# Substitutions in a nanobody designed against a DUF559 domain-containing protein

The target is a DUF559 domain-containing protein from unclassified Bacteroides.

Target sequence: MNITEVNNNEYTHPAAERLWQMLKDRQVKDLFFFHHCRVGMYTLEFYCPAVYLAVELYNETDSSDIPDAEREEYLEDCYGIRIIRFGRQEVLDEPSHVQNEIVRQVEGRMFCEEEPKPHS

Starting nanobody (VHH), numbered sequentially along the chain: QVQLQESGGGLVQAGDSLRLSCAASGRPLIQFAVGWFRQAPGKEREFVAASFIETYYADSVKGRFTISRNNAKNTVYLQMNSLKPEDTAVYYCVARDFPPGKNLLSEEDYDYWGQGTQVTVSS

Predicted starting complex, target first:
Amino acid sequence: MNITEVNNNEYTHPAAERLWQMLKDRQVKDLFFFHHCRVGMYTLEFYCPAVYLAVELYNETDSSDIPDAEREEYLEDCYGIRIIRFGRQEVLDEPSHVQNEIVRQVEGRMFCEEEPKPHS
Amino acid sequence: QVQLQESGGGLVQAGDSLRLSCAASGRPLIQFAVGWFRQAPGKEREFVAASFIETYYADSVKGRFTISRNNAKNTVYLQMNSLKPEDTAVYYCVARDFPPGKNLLSEEDYDYWGQGTQVTVSS
Repeated sequence: MNITEVNNNEYTHPAAERLWQMLKDRQVKDLFFFHHCRVGMYTLEFYCPAVYLAVELYNETDSSDIPDAEREEYLEDCYGIRIIRFGRQEVLDEPSHVQNEIVRQVEGRMFCEEEPKPHS
Repeated sequence: QVQLQESGGGLVQAGDSLRLSCAASGRPLIQFAVGWFRQAPGKEREFVAASFIETYYADSVKGRFTISRNNAKNTVYLQMNSLKPEDTAVYYCVARDFPPGKNLLSEEDYDYWGQGTQVTVSS
């Protein structure tokens, strides 16, 4: 069932909507973020290809909502993509902190001289 | 607006390596999908490589050429290894604002072009 993709705005937690409002329209260092971007076999919630940085949410009240080590290793090893995660309540309660941290992560990757994407 | 200037072309022997550079000015190159096209004498321009969500390569250069960039220097590179006489061409650096058009392999999807740098590979 693809209801999540069809109804993202209606079923999307308010935190995901708030996070997208921080990222859209080149608001972070004039860089473009995709919303729901497929890379290889995985889909990234929010992705900035210019710096190979993905941003994702987790549900603090769901102890099973933990990083998928195989997915993170695949994305890092094959594509050089770093994933940073924020709690849903964190985004709602501390939006300025979340935005500042995203800016910091983006800035740290903007001036890297090495190609973050692996090989050939 | 962004201006692109290629360098690093020259005359080399078959089997040699060469690294092309493309310096951008006016706007940060990190804001663009970037790529390389080439045009051999008497032929149409053809796609060589692009860097966007992933890297893309023409079949004729896969495994031999690598596109990369240095954001601090506002520069994109094309590392060309195992050069063949068939690689002889003028090489053009290209760029397009995000989000890109439908087909990064097509020259009409790129808004900004360098003047080109000549690569000649002798047998």

All structures and outcomes described here are computed, and none has been measured by experiment.

(1) The first mutant carries I30T in the binder's CDR1. The starting design has no reliably modelled pose, so the partners of I30 are unknown. Modelled with the target, the variant is seemingly a weaker binder than the start, which remains the incumbent. Its pose is also uncertain, and no contacts explain the cost of the smaller, more polar side chain.

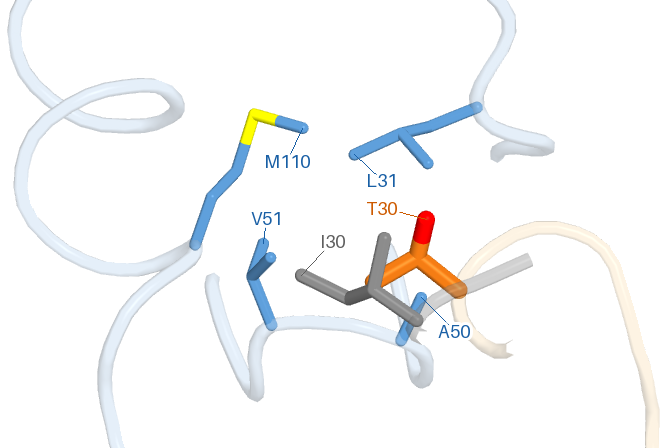
I30T near target L31, A50, V51 and M110, with the old side chain in gray, the new one in orange and target residues in blue. Dashes in these pictures mark polar contacts in a single prediction; a bond that most other predictions lack is treated as absent in the text.

(2) F52V+I53L removes an aromatic ring from CDR2 and reshapes the adjacent aliphatic side chain. Neither original residue has assignable contacts. This mutant is predicted to bind more weakly than the incumbent. It cannot be placed reliably either, and the effects of the two substitutions cannot be separated.

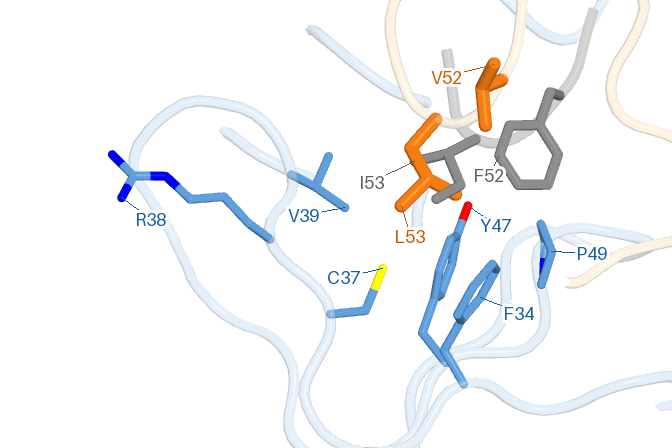
F52V+I53L with target F34, C37, V39, Y47 and P49.

(3) Q31R replaces a neutral CDR1 amide, whose partners are undefined, with a longer, positively charged side chain. Predicted binding is down against the incumbent. The complex remains unresolved, so it is unclear whether charge or length is responsible.

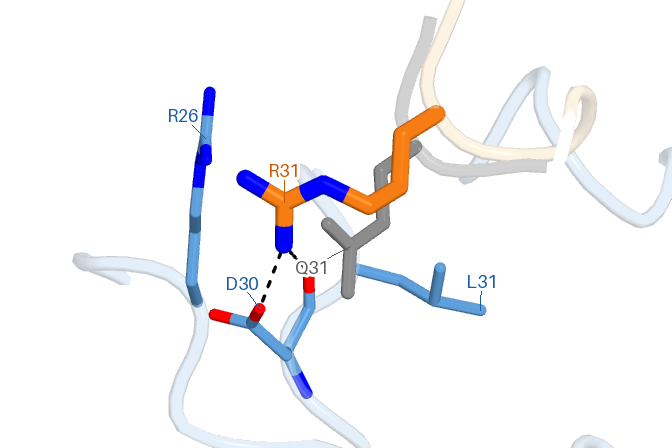
Q31R beside target R26, D30 and L31.

(4) I53D puts a carboxylate in place of a CDR2 isoleucine with no established contacts. The modelled variant appears to be a weaker binder. No dependable pose emerges, although a preference for a hydrophobic side chain here would fit the result.

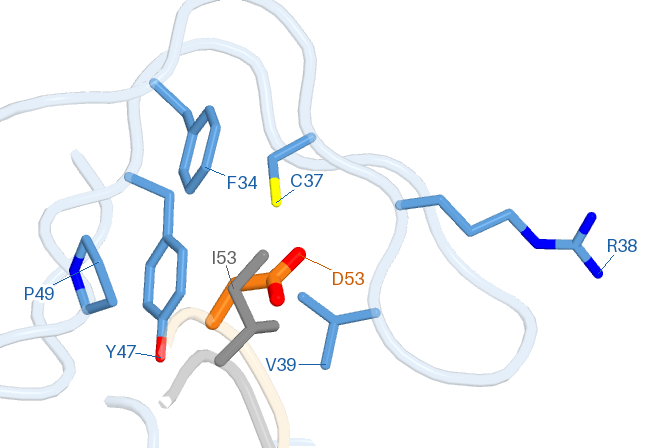
I53D with target F34, C37, R38, V39 and P49.

(5) F98Y adds a hydroxyl to a CDR3 ring whose position on the target is so far undefined. This mutant is predicted to bind more strongly and becomes the incumbent. A defined pose now appears, with Y98 lying against target F32, F34 and P49. Aromatic and proline rings are good partners for tyrosine, but phenylalanine could pack similarly, so these contacts do not explain the advantage of the hydroxyl.

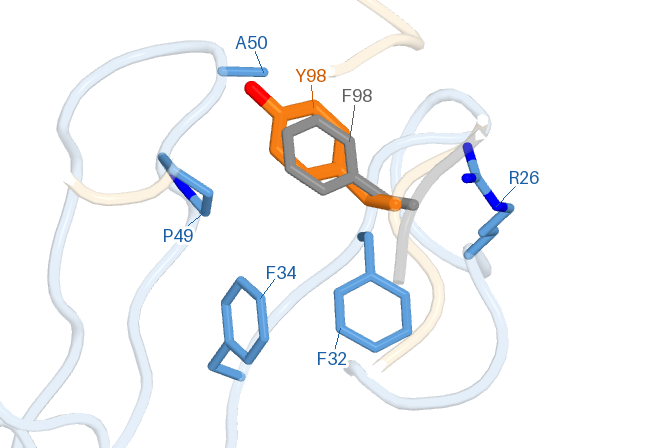
F98Y among target R26, F32, F34, P49 and A50.

(6) Y56L+Y98R replaces two binder tyrosines. Y56 in CDR2 has no persistent partner, whereas Y98 rests on target F32, F34 and P49. Computed binding is sharply down against the incumbent, and the pose is no longer defined. Placing a charge on a nonpolar patch is the likelier cause, although Y56L may contribute.

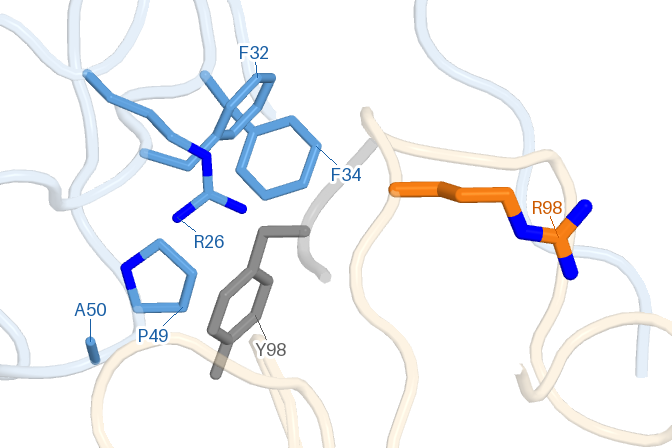
Y98R, laid onto the earlier design's pose, with target R26, F32, F34 and P49.

(7) I30R alters a CDR1 residue that, in the incumbent, nestles against target L31, A50 and M110. In the model, this variant is seemingly a far weaker binder. It has no reliable placement on the target. The nonpolar site probably offers neither room for arginine nor compensation for burying its charge.

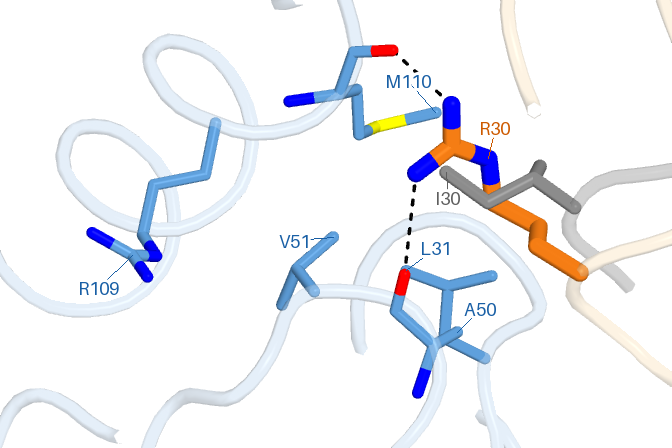
I30R near target L31, A50, R109 and M110.

(8) Q31R+Y98N changes CDR1 and CDR3 together. Binder Q31 touches and hydrogen-bonds to target D30, while binder Y98 covers target F32, F34 and P49. The mutant is predicted to bind far more weakly than the incumbent and loses its defined pose. Asparagine presumably cannot replace the ring's packing surface, but Q31R was unfavorable alone in mutant 3, so both may matter.

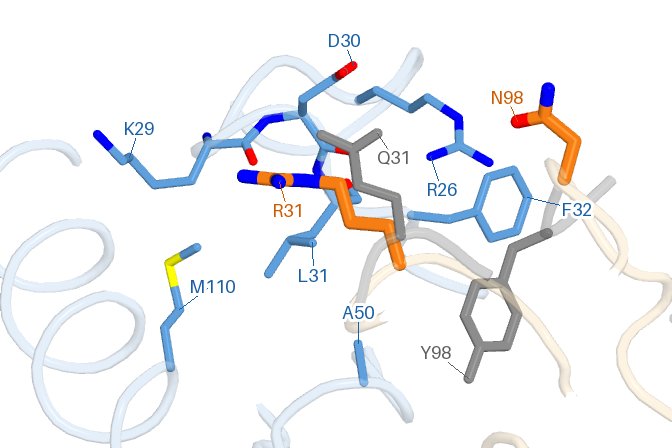
Q31R+Y98N, laid onto the earlier design's pose, with target R26, D30, L31 and F32.

(9) E54F+Y98I makes two binder positions more hydrophobic. E54 in CDR2 hydrogen-bonds to target H119 and the backbone of target G40, and leans on target Y79. Binder Y98 occupies the patch around target F34. Predicted binding falls steeply, and no new contacts can be assigned. Lost hydrogen bonds, lost aromatic packing or both could account for the drop.

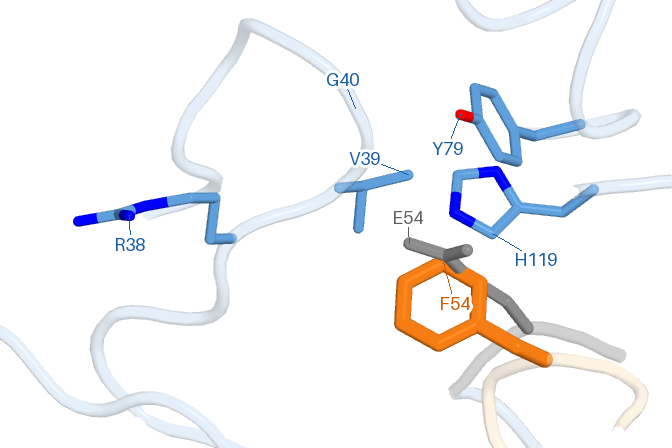
E54F with target V39, G40, Y79 and H119.

(10) S51D introduces a negative charge at a CDR2 serine that only grazes target Y52 and P116. The modelled variant seems no different as a binder and is not carried forward. D51 gains a hydrogen bond to target Y52 and a salt bridge with target K117, while binder D97 loses its salt bridge with target R26. The gains and the loss may roughly cancel.

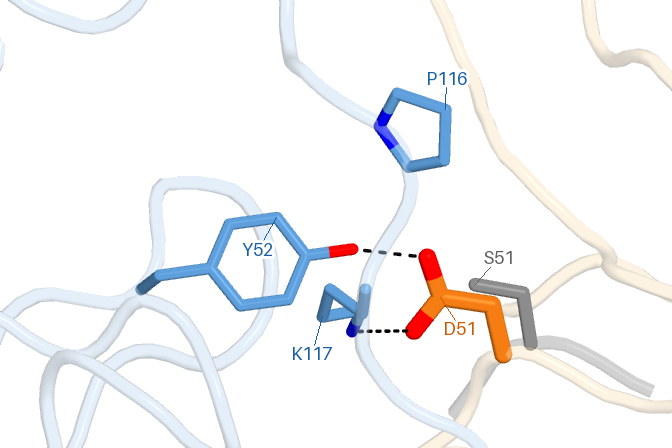
S51D beside target Y52, P116 and K117.

(11) P99R replaces a CDR3 proline that makes no lasting contact with the target. This mutant is expected to bind more strongly than the incumbent, and P99R is kept alongside F98Y. R99 only brushes target F32 and F34. Elsewhere, binder framework residue A72 gains contact with target F111, and the salt bridge from binder D97 to target R26 disappears. These contacts do not clearly explain the gain, which may come from freeing the loop of a proline's backbone constraint.

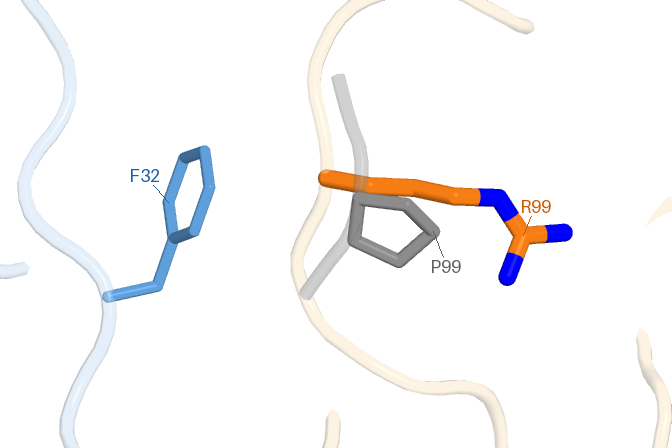
P99R next to target F32.

(12) T55N+P100M alters CDR2 and CDR3. Binder T55 lightly touches target K117 and H119, and binder P100 sits against target F32. Computed binding is down relative to the incumbent. N55 has no consistent partner, M100 reaches both target F32 and F34, and binder E54 gains contact with target V39. The extra packing may be outweighed by lost rigidity at position 100 or by the change at position 55.

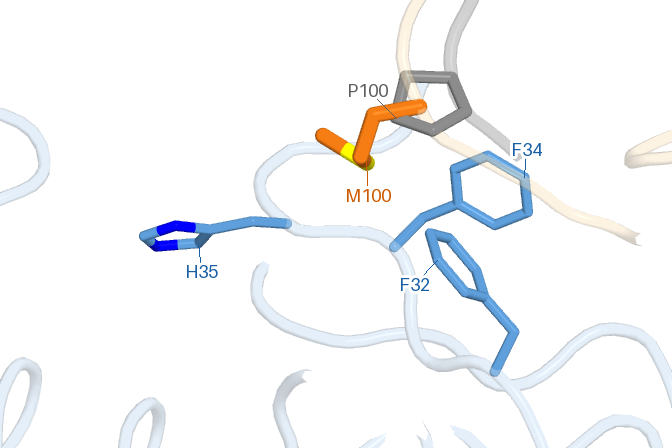
P100M with target F32, F34 and H35.

(13) I30F enlarges the CDR1 side chain lodged against target L31, A50 and M110. Modelled with the target, the variant appears to be a much weaker binder. Its pose is uncertain. Given the results for threonine and arginine, the site seems to select for size and shape as well as hydrophobicity, and a rigid ring may be too bulky.

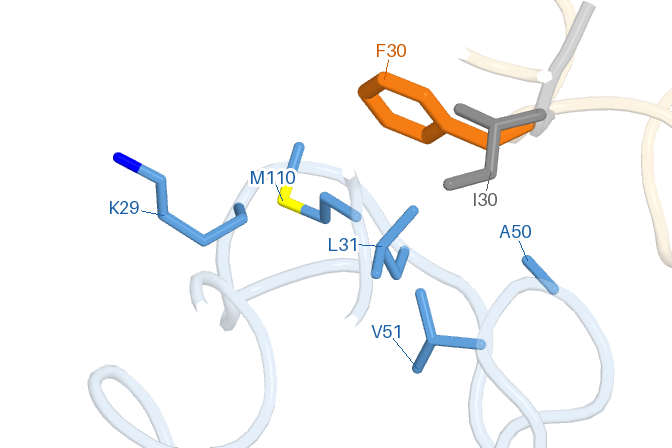
I30F near target K29, L31, A50 and M110.

(14) Y98L exchanges an aromatic side chain for an aliphatic one. In the incumbent, Y98 contacts target F32, F34 and P49, and its backbone hydrogen-bonds to target R26. This mutant is predicted to bind far more weakly, and it cannot be positioned with confidence. As a single substitution, it suggests that hydrophobicity is insufficient here and that the patch favors a broad, flat ring.

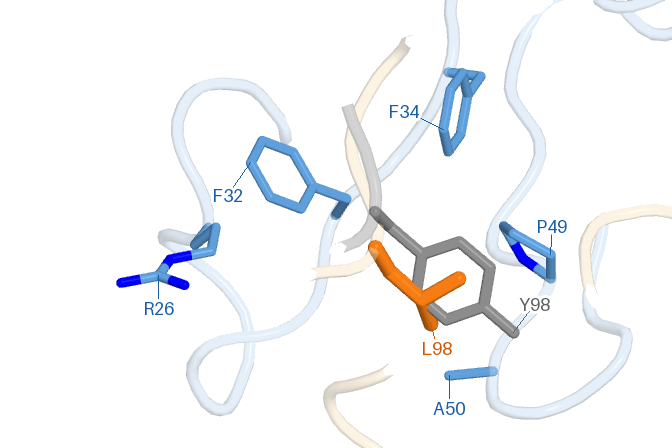
Y98L among target R26, F32, F34 and P49.

(15) S51V places a branched, nonpolar residue where the incumbent's serine makes marginal contact with target K117. Predicted binding is down. V51 merely skims target Y52. Since aspartate was tolerated, this position may prefer a polar side chain that can interact with water or nearby polar groups.

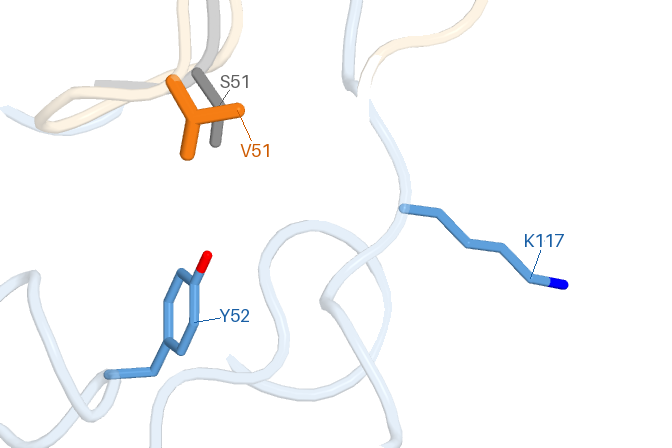
S51V beside target Y52 and K117.

(16) F52L removes the CDR2 ring that rests on target F34. The modelled variant is seemingly unchanged as a binder, and the incumbent keeps F52. L52 makes only glancing contact with target P49. The ring therefore appears dispensable, although this does not establish which substitution was unfavorable in mutant 2.

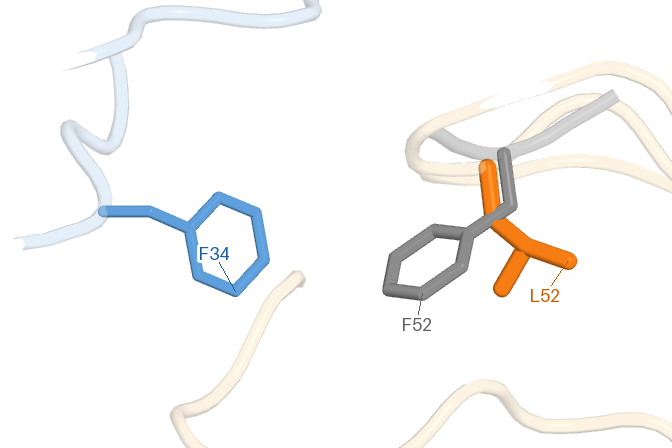
F52L next to target F34.

(17) Y98S keeps a hydroxyl but removes the ring lying against target F32, F34 and P49, at the residue whose backbone bonds to target R26. This mutant is predicted to bind much more weakly than the incumbent. No trustworthy pose remains. Serine is probably too short either to cover the patch or to place its hydroxyl where tyrosine does.

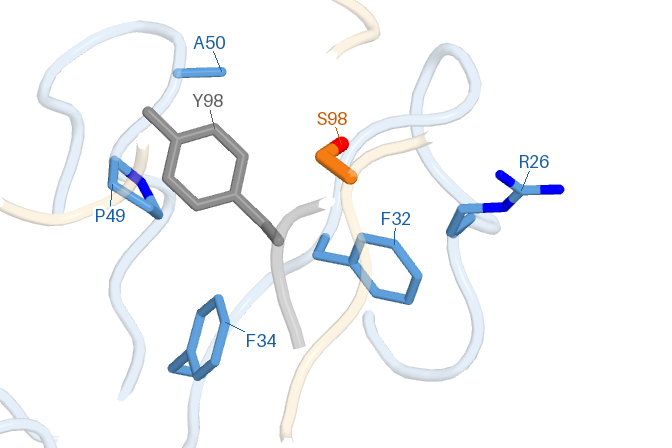
Y98S with target R26, F32, F34 and P49.

(18) I30L+Q31Y changes adjacent CDR1 residues. I30 contacts target L31, A50 and M110, and Q31 hydrogen-bonds to target D30. Predicted binding is up against the incumbent, and both substitutions are kept. The pose shifts, with binder L30 now meeting target M110 and F111, while binder Y31 lies along target D30 and L31 and hydrogen-bonds to the backbone of target K29. Binder R27 also gains a salt bridge with target D30, and binder I53 and E54 gain packing against target P49 and V39, respectively. The benefit may come from better seating of both CDR1 and CDR2, and cannot be assigned to either substitution alone.

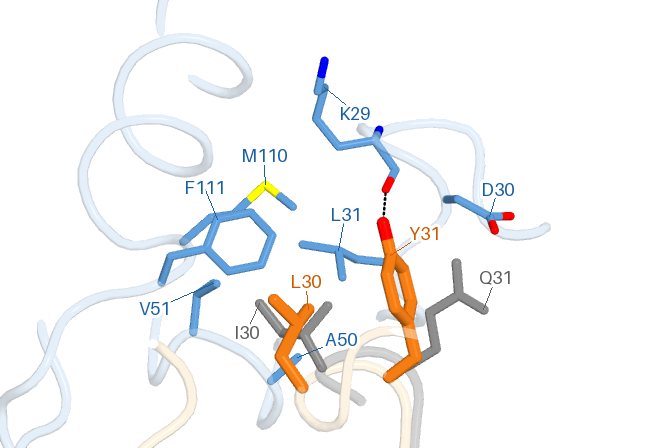
I30L+Q31Y with target K29, D30, L31, M110 and F111.

The best design overall is mutant 18, which carries I30L+Q31Y+F98Y+P99R. It is predicted to bind far more strongly than the start, and its interface is modelled with moderate confidence.

Final sequence: QVQLQESGGGLVQAGDSLRLSCAASGRPLLYFAVGWFRQAPGKEREFVAASFIETYYADSVKGRFTISRNNAKNTVYLQMNSLKPEDTAVYYCVARDYRPGKNLLSEEDYDYWGQGTQVTVSS

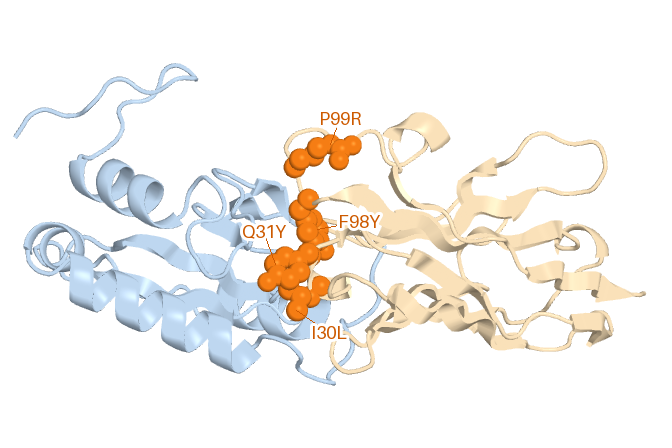
The whole final complex, with the target in pale blue, the binder in pale orange and the side chains changed by I30L+Q31Y+F98Y+P99R as orange spheres.

Against this target, the predictions most clearly favor tyrosine at binder position 98, covering target F32, F34, P49 and A50, with a backbone hydrogen bond to target R26. Phenylalanine does less well, and leucine and serine do far worse, as do the double mutants containing arginine, asparagine or isoleucine there. Nonpolar binder residues surround this anchor, with P100 on target F32, F52 on target F34, and I53 on target F34, C37 and P49. Leucine is tolerated at position 52, whereas aspartate at 53 was unfavorable in the starting design. Arginine is preferred to proline at 99 despite making little direct contact.

In CDR1, the predictions favor a medium-sized aliphatic residue at position 30 near target M110, and the best combination tried pairs leucine there with tyrosine at 31. Threonine, arginine and phenylalanine at 30 are disfavored, as is arginine at 31. Binder P28 extends the packing to target F111, and framework A72 touches target E113.

Polar contacts complete the modelled interface, with binder R27 pairing with target D30 and binder E54 hydrogen-bonding to target Y79, and position 51 is best left polar. Additional contacts do not by themselves improve predicted binding. The models favor keeping the tyrosine anchor, matching side-chain size to each site and avoiding charges at the nonpolar contacts made by positions 30, 53 and 98.